Our target is a YbjN domain-containing protein from Actinomyces. The site we are looking at is a patch of beta strands and neighbouring loops, and the binder is a nanobody.

Here is the target: MPWLSRASSSTPEPAQRVSPLTKERVAAIFDERGWRYSEDDDGDLTAVWDGDFFSYLLRGDNNEILNVLGYIKEDIPMTRLDEARFALDEWHRDHLWPTAFWRENDDAGLTFSIGAAVAIDWEHGVTDKQIYLQLDCAMSTILKCFDDVRSRLGMEQPS

And here is the starting nanobody: EVQLVESGGRLVRTGGSLRLSCAASGDTFSKYNVGWFRQAPGKEREVVAEIWSKGGSTWHADFVKGRFTISRDNAKNTVYLQMNSLKPEDTAVYYCAAAWGHPQDDDYDHWGQGTQVTVSS

Folding the sequences together gives this model.
């Protein structure tokens, strides 16, 4: 009777397994959580959180890099660029994540957007739990960064 | 203030098609995420489809995937729900809703009054 306490007889849920990052694994986590998402024209997963837009990019030669990329929902007038750049500089002084940036919108330079990203390299594989925790952490810190920028610029919610 | 009015709900046969419209007042409607919801008698309200303000991306619930299509025309301040291959279980009051910030828990800011869709066998 080698394993009485082994009830490891494979009835328990499998232990977290390290395996390559794939888009399908990320989508499965979204499905399990009931999170709504879409795919863009490039096949990248996208979602909206608190109105802010997110993309979940797999990059690298073997799709080993997860890059969680967010864009703030507001289009910000270019007249406020110096104010926004100051806000981003202040954010980076006190925070390791996300990396935040600004980018002109395609409207003849009338407005810009704030973007932010958190990337991680899983060259040696990753567990489903680690993917979930990274997604949650990355989205949370990006949302906090956007809230900080909105607060500093005094951007109000529509009534 | 955003105000929403749904229209187009009616009686239709199983297998039929119907287009719902959600007309909005207010000059910022294009910046809202918009969803169609439905509520059948005795059931909880459920999200059917969403169209997001940025990028024009859409999401559809599995129970309508391939049959319903959400779209928007920002010039007309209108969002549509094209409903094909209708089934009796699609019978419900359909609501249009708009959210400035959508936290993935269906906490929408503005709601229409609803339009009744009835699918007969």
């Amino acid at each position: 009777m080698p394993w009485l306490s082994r009830a490891s007889s494979s009835t328990p849920e499998p232990a977290q397994r390290v395996s390559p990052l794939t888009k399908e694994r990320v989508a499965a986590i979204f499905d399990e959580r009931g999170w709504r998402y879409s795919e863009d024209d490039d096949g990248d997963l996208t979602a909206v959180w608190d109105g802010d837009f997110f993309s979940y990019l797999l990059r690298g030669d073997n799709n080993e890099i997860l890059n969680v990329l967010g864009y703030i929902k507001e289009d910000i007038p270019m007249t406020r660029l110096d104010e926004a750049r100051f806000a981003l500089d202040e954010w980076h002084r006190d925070h390791l994540w996300p990396t935040a940036f600004w980018r002109e919108n395609d409207d003849a330079g009338l407005t810009f957007s704030i973007g932010a990203a958190v990337a991680i390299d899983w060259e040696h594989g990753v567990t489903d739990k680690q993917i979930y925790l990274q997604l949650d952490c990355a989205m949370s810190t990006i949302l906090k960064c956007f809230d900080d920028v909105r607060s500093r610029l005094g951007m109000e919610q529509p009534s | 203030e955003v105000q929403l009015v749904e229209s187009g709900g009616r009686l239709v046969r199983t297998g039929g098609s119907l287009r719902l419209s959600c007309a909005a007042s207010g000059d910022t409607f294009s910046k809202y995420n918009v969803g169609w919801f439905r509520q059948a008698p005795g059931k909880e309200r459920e999200v059917v489809a969403e169209i997001w303000s940025k990028g024009g991306s859409t999401w559809h619930a599995d129970f309508v995937k391939g049959r319903f299509t959400i779209s928007r025309d920002n010039a007309k301040n209108t969002v549509y729900l094209q409903m094909n291959s209708l089934k009796p279980e699609d019978t419900a009051v359909y609501y249009c809703a708009a959210a400035w910030g959508h936290p993935q828990d269906d906490d929408y800011d503005h709601w229409g009054q609803g339009t009744q869709v009835t699918v007969s066998s």

Every structure and outcome we discuss is a computational prediction, with no experiment behind it. Numbering runs sequentially along each chain, rather than following an antibody scheme.

At the outset, the nanobody's CDR2 loop lays Trp52 across target Tyr37, Ser38 and Thr46 through Val48. Binder Glu50 and Asp106 form salt bridges with target Arg36, while Trp100 in CDR3 reaches target Lys73, Gln157 and Pro158. Each round mutates the best design so far, which we call the baseline.

## Round 1: position 33

We begin in CDR1 with Asn33→Arg, and predicted binding is sharply reduced. The asparagine only grazes target Val48 and Gly51, yet with arginine the nanobody cannot be placed reliably. A long, charged side chain may be hard to accommodate beside these uncharged residues.

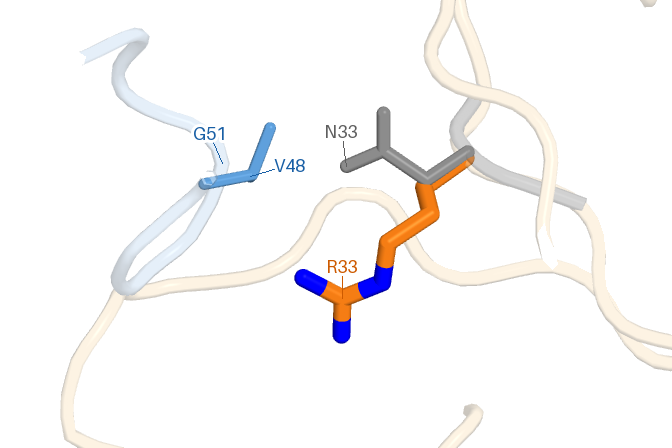
Asn33→Arg is overlaid on the baseline pose, with the old side chain gray, the new one orange, and target Val48 and Gly51 blue. Here and below, any dashes link polar atoms that lie close in one sampled model; the description keeps to bonds found in a majority of the models.

## Round 2: positions 52, 54 and 101

Trp52→Val, Lys54→Trp and Gly101→Arg together leave predicted binding greatly reduced. In the baseline, Trp52 covers the target's strands, Lys54 rests against target Phe53, and Gly101 skims target Asp50, Gly51 and Lys73. The variant has no dependable pose. Losing the broad tryptophan ring is a plausible cause, but we cannot separate the mutations.

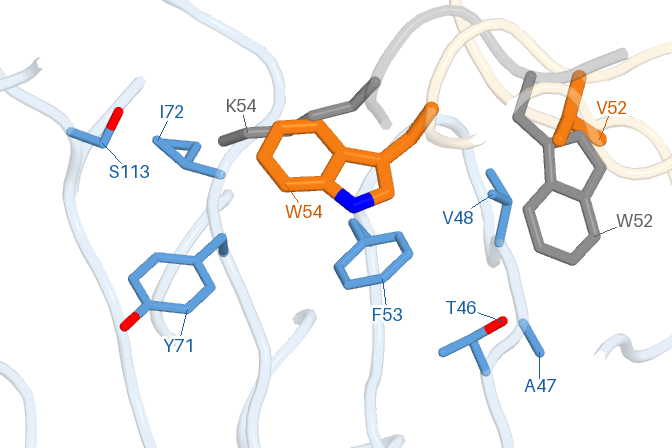
Trp52→Val and Lys54→Trp appear with target residues including Thr46, Val48, Phe53 and Tyr71.

## Round 3: position 33

With Asn33→Met, predicted binding is again much reduced. The light contact with target Val48 and Gly51 gives way to an uncertain placement. Methionine is neutral, so charge alone cannot explain both results here; perhaps the polar amide matters.

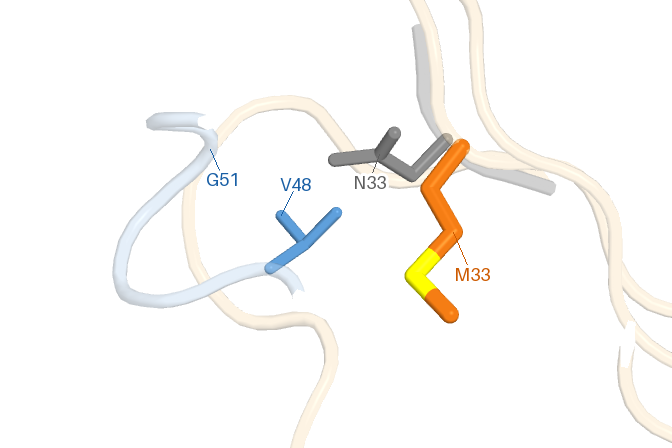
Asn33→Met is shown beside target Val48 and Gly51.

## Round 4: position 59

Next comes Trp59→Leu in CDR2, and predicted binding is reduced. The tryptophan lies against target Arg36 and Tyr37, whereas the leucine variant yields no trustworthy arrangement. Aromatic rings pair well with arginine's flat, charged end, which leucine probably cannot imitate.

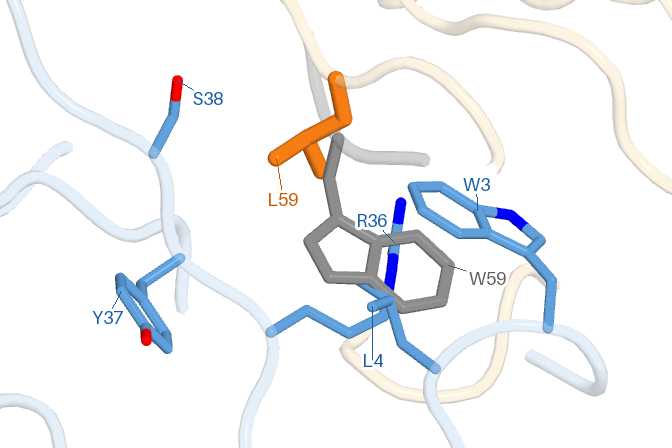
Trp59→Leu is drawn with target residues including Arg36, Tyr37 and Ser38.

## Round 5: positions 33, 55 and 57

When Asn33→Gln, Gly55→Phe and Ser57→Leu are combined, predicted binding is greatly improved. Gly55 has no consistent partner, but phenylalanine meets the aromatic rings of target Phe53 and Tyr71. Leucine settles against target Thr46, which serine only brushes. Glutamine keeps an amide at position 33, lightly touching target Val48, Gly51, Phe53 and Lys73.

Elsewhere, binder Lys54 gains a salt bridge to target Asp75 and a hydrogen bond to target Ser113, while binder Trp100 loses its backbone hydrogen bond to target Lys73. Burying more nonpolar surface likely helps, though no single mutation can take the credit. All three carry forward as the new baseline.

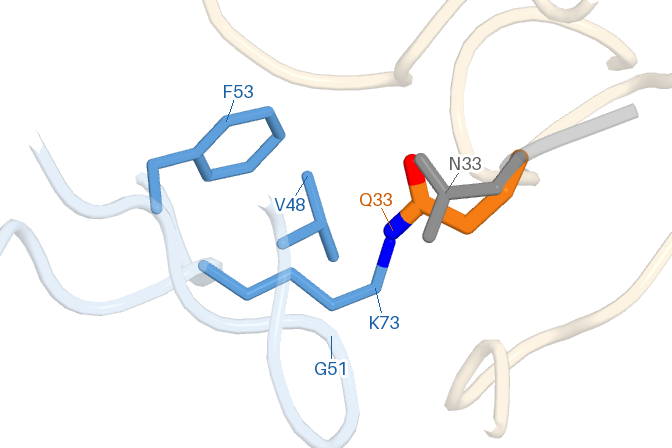
Asn33→Gln is shown among target Val48, Gly51, Phe53 and Lys73.

## Round 6: position 100

Trp100→Leu leaves predicted binding strongly reduced. Tryptophan spans target Lys73, Gln157 and Pro158, but leucine scarcely reaches Gln157. Hydrogen bonds also disappear from binder Lys31 and Ser53 to target Lys73, and from binder His102 to target Arg36. The large ring may therefore steady the interface well beyond its own contacts.

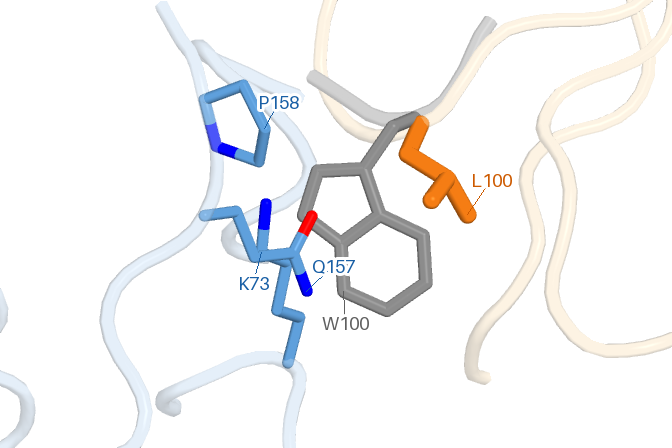
Trp100→Leu appears with target Lys73, Gln157 and Pro158.

## Round 7: positions 33, 55 and 59

Now take Gln33→Asp, Phe55→Leu and Trp59→Gln: predicted binding is severely reduced. These mutations put a charge near target Val48 and remove the rings facing target Phe53 and Tyr71, and Arg36 and Tyr37. No convincing complex emerges, and any of the changes could be responsible.

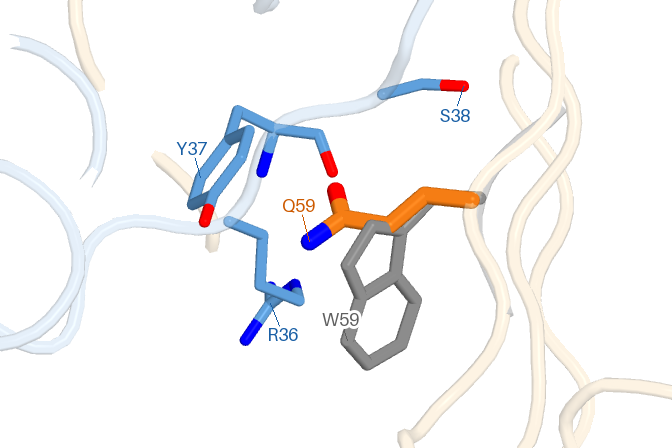
Trp59→Gln is overlaid on the baseline pose beside target Arg36, Tyr37 and Ser38.

## Round 8: position 102

With His102→Ser in CDR3, predicted binding is improved. Histidine hydrogen-bonds to target Arg36; serine instead bonds to the backbone of target Val48 and Asp50, nestling against Trp49 and Asp50. Next door, binder Pro103 now contacts target Val48 and makes a backbone hydrogen bond to Arg36. Binder Lys54 also gains a hydrogen bond to the backbone of target Lys73.

A short side chain with a hydroxyl seems to let this loop fit closer to the target's backbone. Ser102 joins the baseline.

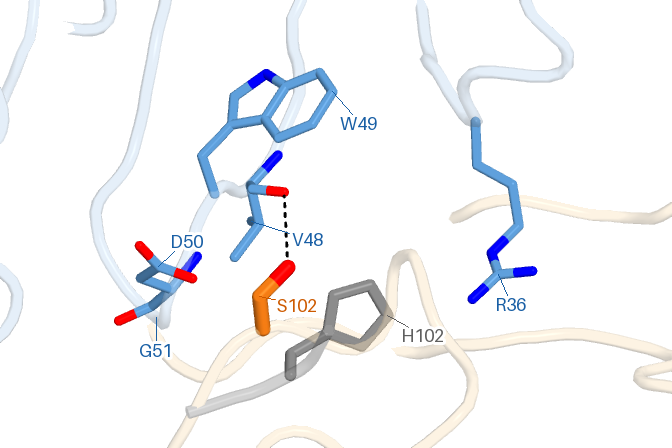
His102→Ser is shown with target Arg36 and Val48 through Gly51.

## Round 9: positions 32, 100 and 102

After Tyr32→Phe, Trp100→Leu and Ser102→Ala, predicted binding is reduced. Position 32 loses its faint contact with target Lys73, and leucine only skims the patch that tryptophan covers. Alanine, lacking a hydroxyl, gives up the hydrogen bonds to target Val48 and Asp50. Binder Lys31 also loses its backbone bond to target Lys73. Round 6 makes the leucine a suspect, but each mutation's share is unknown.

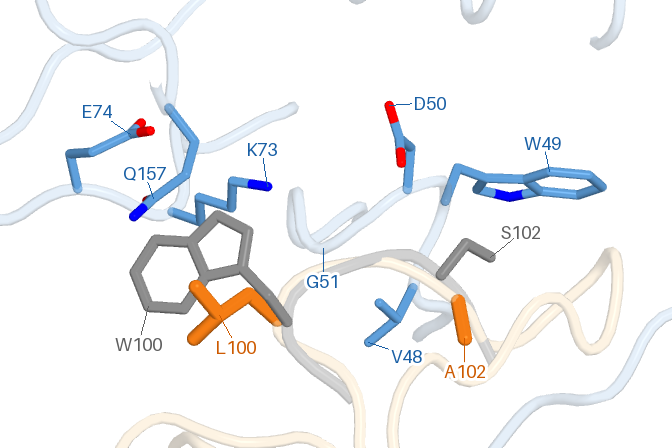
Ser102→Ala and Trp100→Leu appear with target residues including Val48, Asp50, Lys73 and Gln157.

## Round 10: position 103

Pro103→Gln follows, and predicted binding is greatly reduced. Proline sits against target Val48 with its backbone bonded to target Arg36, while the glutamine variant has no reliable placement. Proline's ring restricts the backbone, so it may hold CDR3 in a shape that suits this surface.

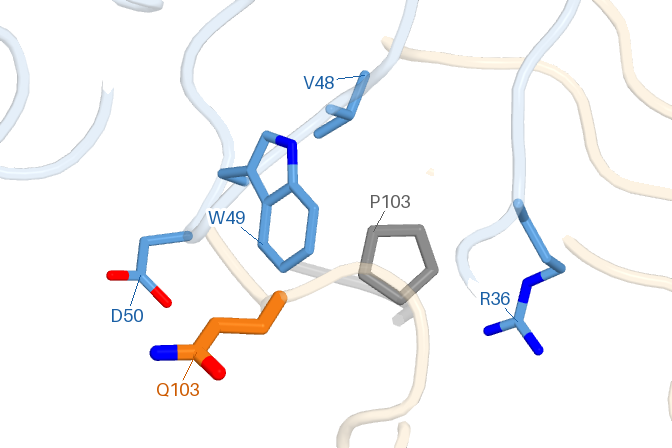
Pro103→Gln is overlaid on the baseline pose near target Arg36, Val48, Trp49 and Asp50.

## Round 11: position 105

For Asp105→Asn, predicted binding is sharply reduced. Both side chains make only glancing contact with target Arg36, so the contacts do not explain this result. The negative charge might attract that arginine from a distance or support the loop's shape.

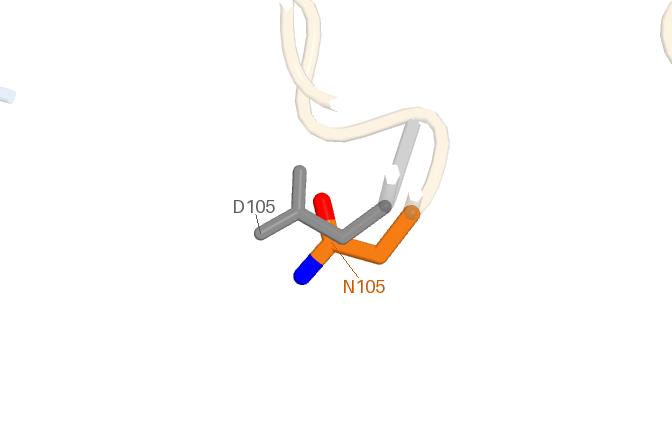
Asp105→Asn is shown with no target residue close enough to draw.

## Round 12: positions 31, 55 and 100

Lys31→Phe, Phe55→Arg and Trp100→Gln arrive together, and predicted binding is heavily reduced. In the baseline, Lys31 bonds through its backbone to target Lys73, Phe55 meets target Phe53 and Tyr71, and Trp100 covers target Lys73, Gln157 and Pro158. The variant's pose is uncertain. Trading both rings for flexible polar chains is a likely cost, though this round does not isolate it.

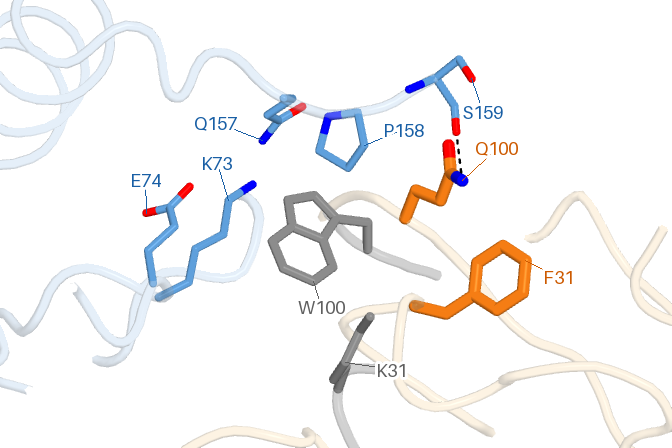
Trp100→Gln and Lys31→Phe are drawn with target residues including Lys73, Gln157 and Pro158.

## Round 13: position 104

With Gln104→Phe, predicted binding is reduced by a wide margin. Glutamine lies against target Arg36 and Trp49 and hydrogen-bonds to the backbone of Arg36 and Val48. Phenylalanine's side chain is bulkier and cannot make those bonds, which may be why no dependable pose results.

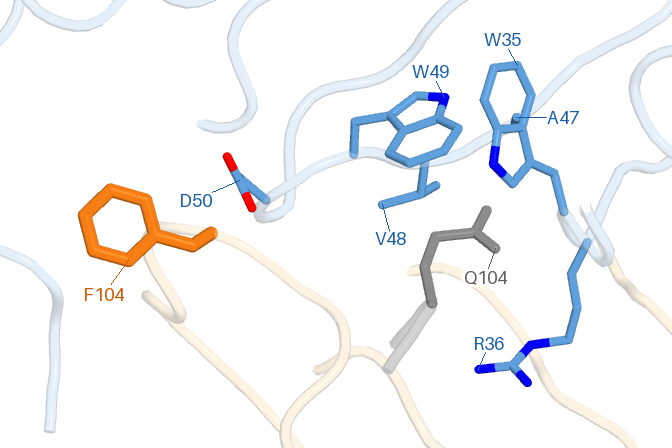
Gln104→Phe is overlaid on the baseline pose among target residues including Arg36, Val48 and Trp49.

## Round 14: position 102

Ser102→Tyr leaves predicted binding much reduced. Serine bonds closely to the backbone of target Val48 and Asp50; with tyrosine, the placement becomes unclear. Tyrosine also has a hydroxyl, but its ring probably carries that group too far out and crowds the site.

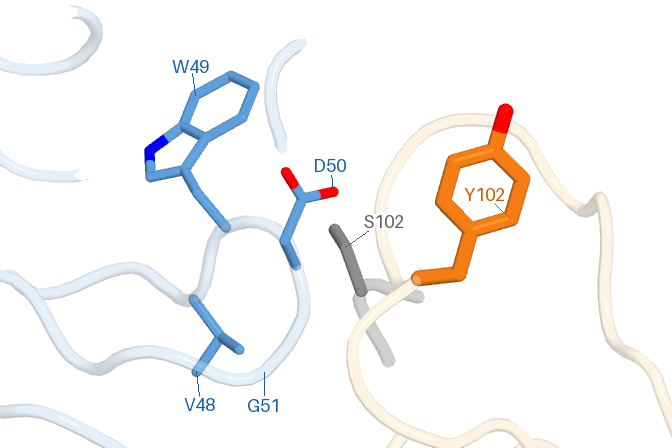
Ser102→Tyr appears beside target Val48 through Gly51.

## Round 15: positions 31, 54 and 102

Under Lys31→Trp, Lys54→Tyr and Ser102→Asn, predicted binding is strongly reduced. No clear pose emerges, so we reason from the baseline. Tyrosine cannot reproduce Lys54's salt bridge to target Asp75, asparagine may fit poorly against target Val48 and Asp50, and tryptophan could disturb the backbone bond to target Lys73. Their effects remain entangled.

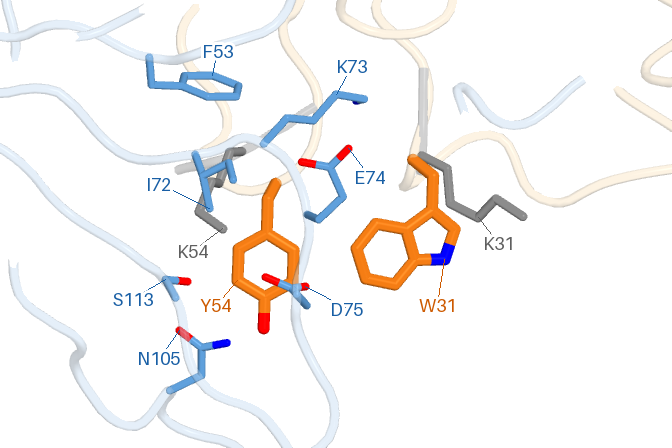
Lys54→Tyr and Lys31→Trp are overlaid on the baseline pose near target residues including Phe53, Lys73, Asp75 and Ser113.

## What this target wants

The best design is the baseline from round 8, carrying Asn33→Gln, Gly55→Phe, Ser57→Leu and His102→Ser. Its predicted binding is greatly improved over the start, and its interface is modelled with confidence.

Here is its sequence: EVQLVESGGRLVRTGGSLRLSCAASGDTFSKYQVGWFRQAPGKEREVVAEIWSKFGLTWHADFVKGRFTISRDNAKNTVYLQMNSLKPEDTAVYYCAAAWGSPQDDDYDHWGQGTQVTVSS

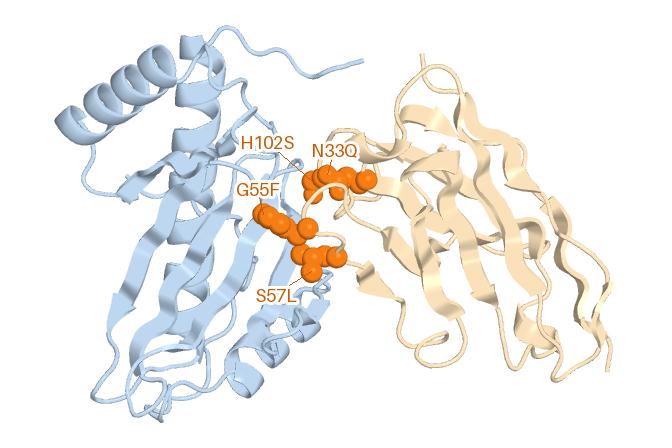
The final complex shows the target in pale blue and the binder in pale orange, with side chains that differ from the start as orange spheres.

Over the target's strands, the predictions favor broad nonpolar coverage from binder Trp52, Phe55 and Leu57, with Lys54 supplying a positive charge toward target Asp75. That evidence comes from contacts and combined mutations. Single mutations support keeping tryptophan at binder position 59, against target Arg36, and at position 100, against target Lys73, Gln157 and Pro158.

Along the target backbone near Val48 and Asp50, the predictions favor a close polar fit: a small hydroxyl at binder position 102, proline at 103 and an amide at 104. Around target Arg36 they favor acidic partners, with binder Glu50 and Asp106 forming salt bridges and Asp105 mattering for less obvious reasons.

They argue against shrinking the interface tryptophans, putting bulky rings at binder positions 102 or 104, or neutralizing Asp105. At binder position 33 they favor a neutral amide over arginine or methionine, a reminder that a residue with little direct contact is not necessarily free to change.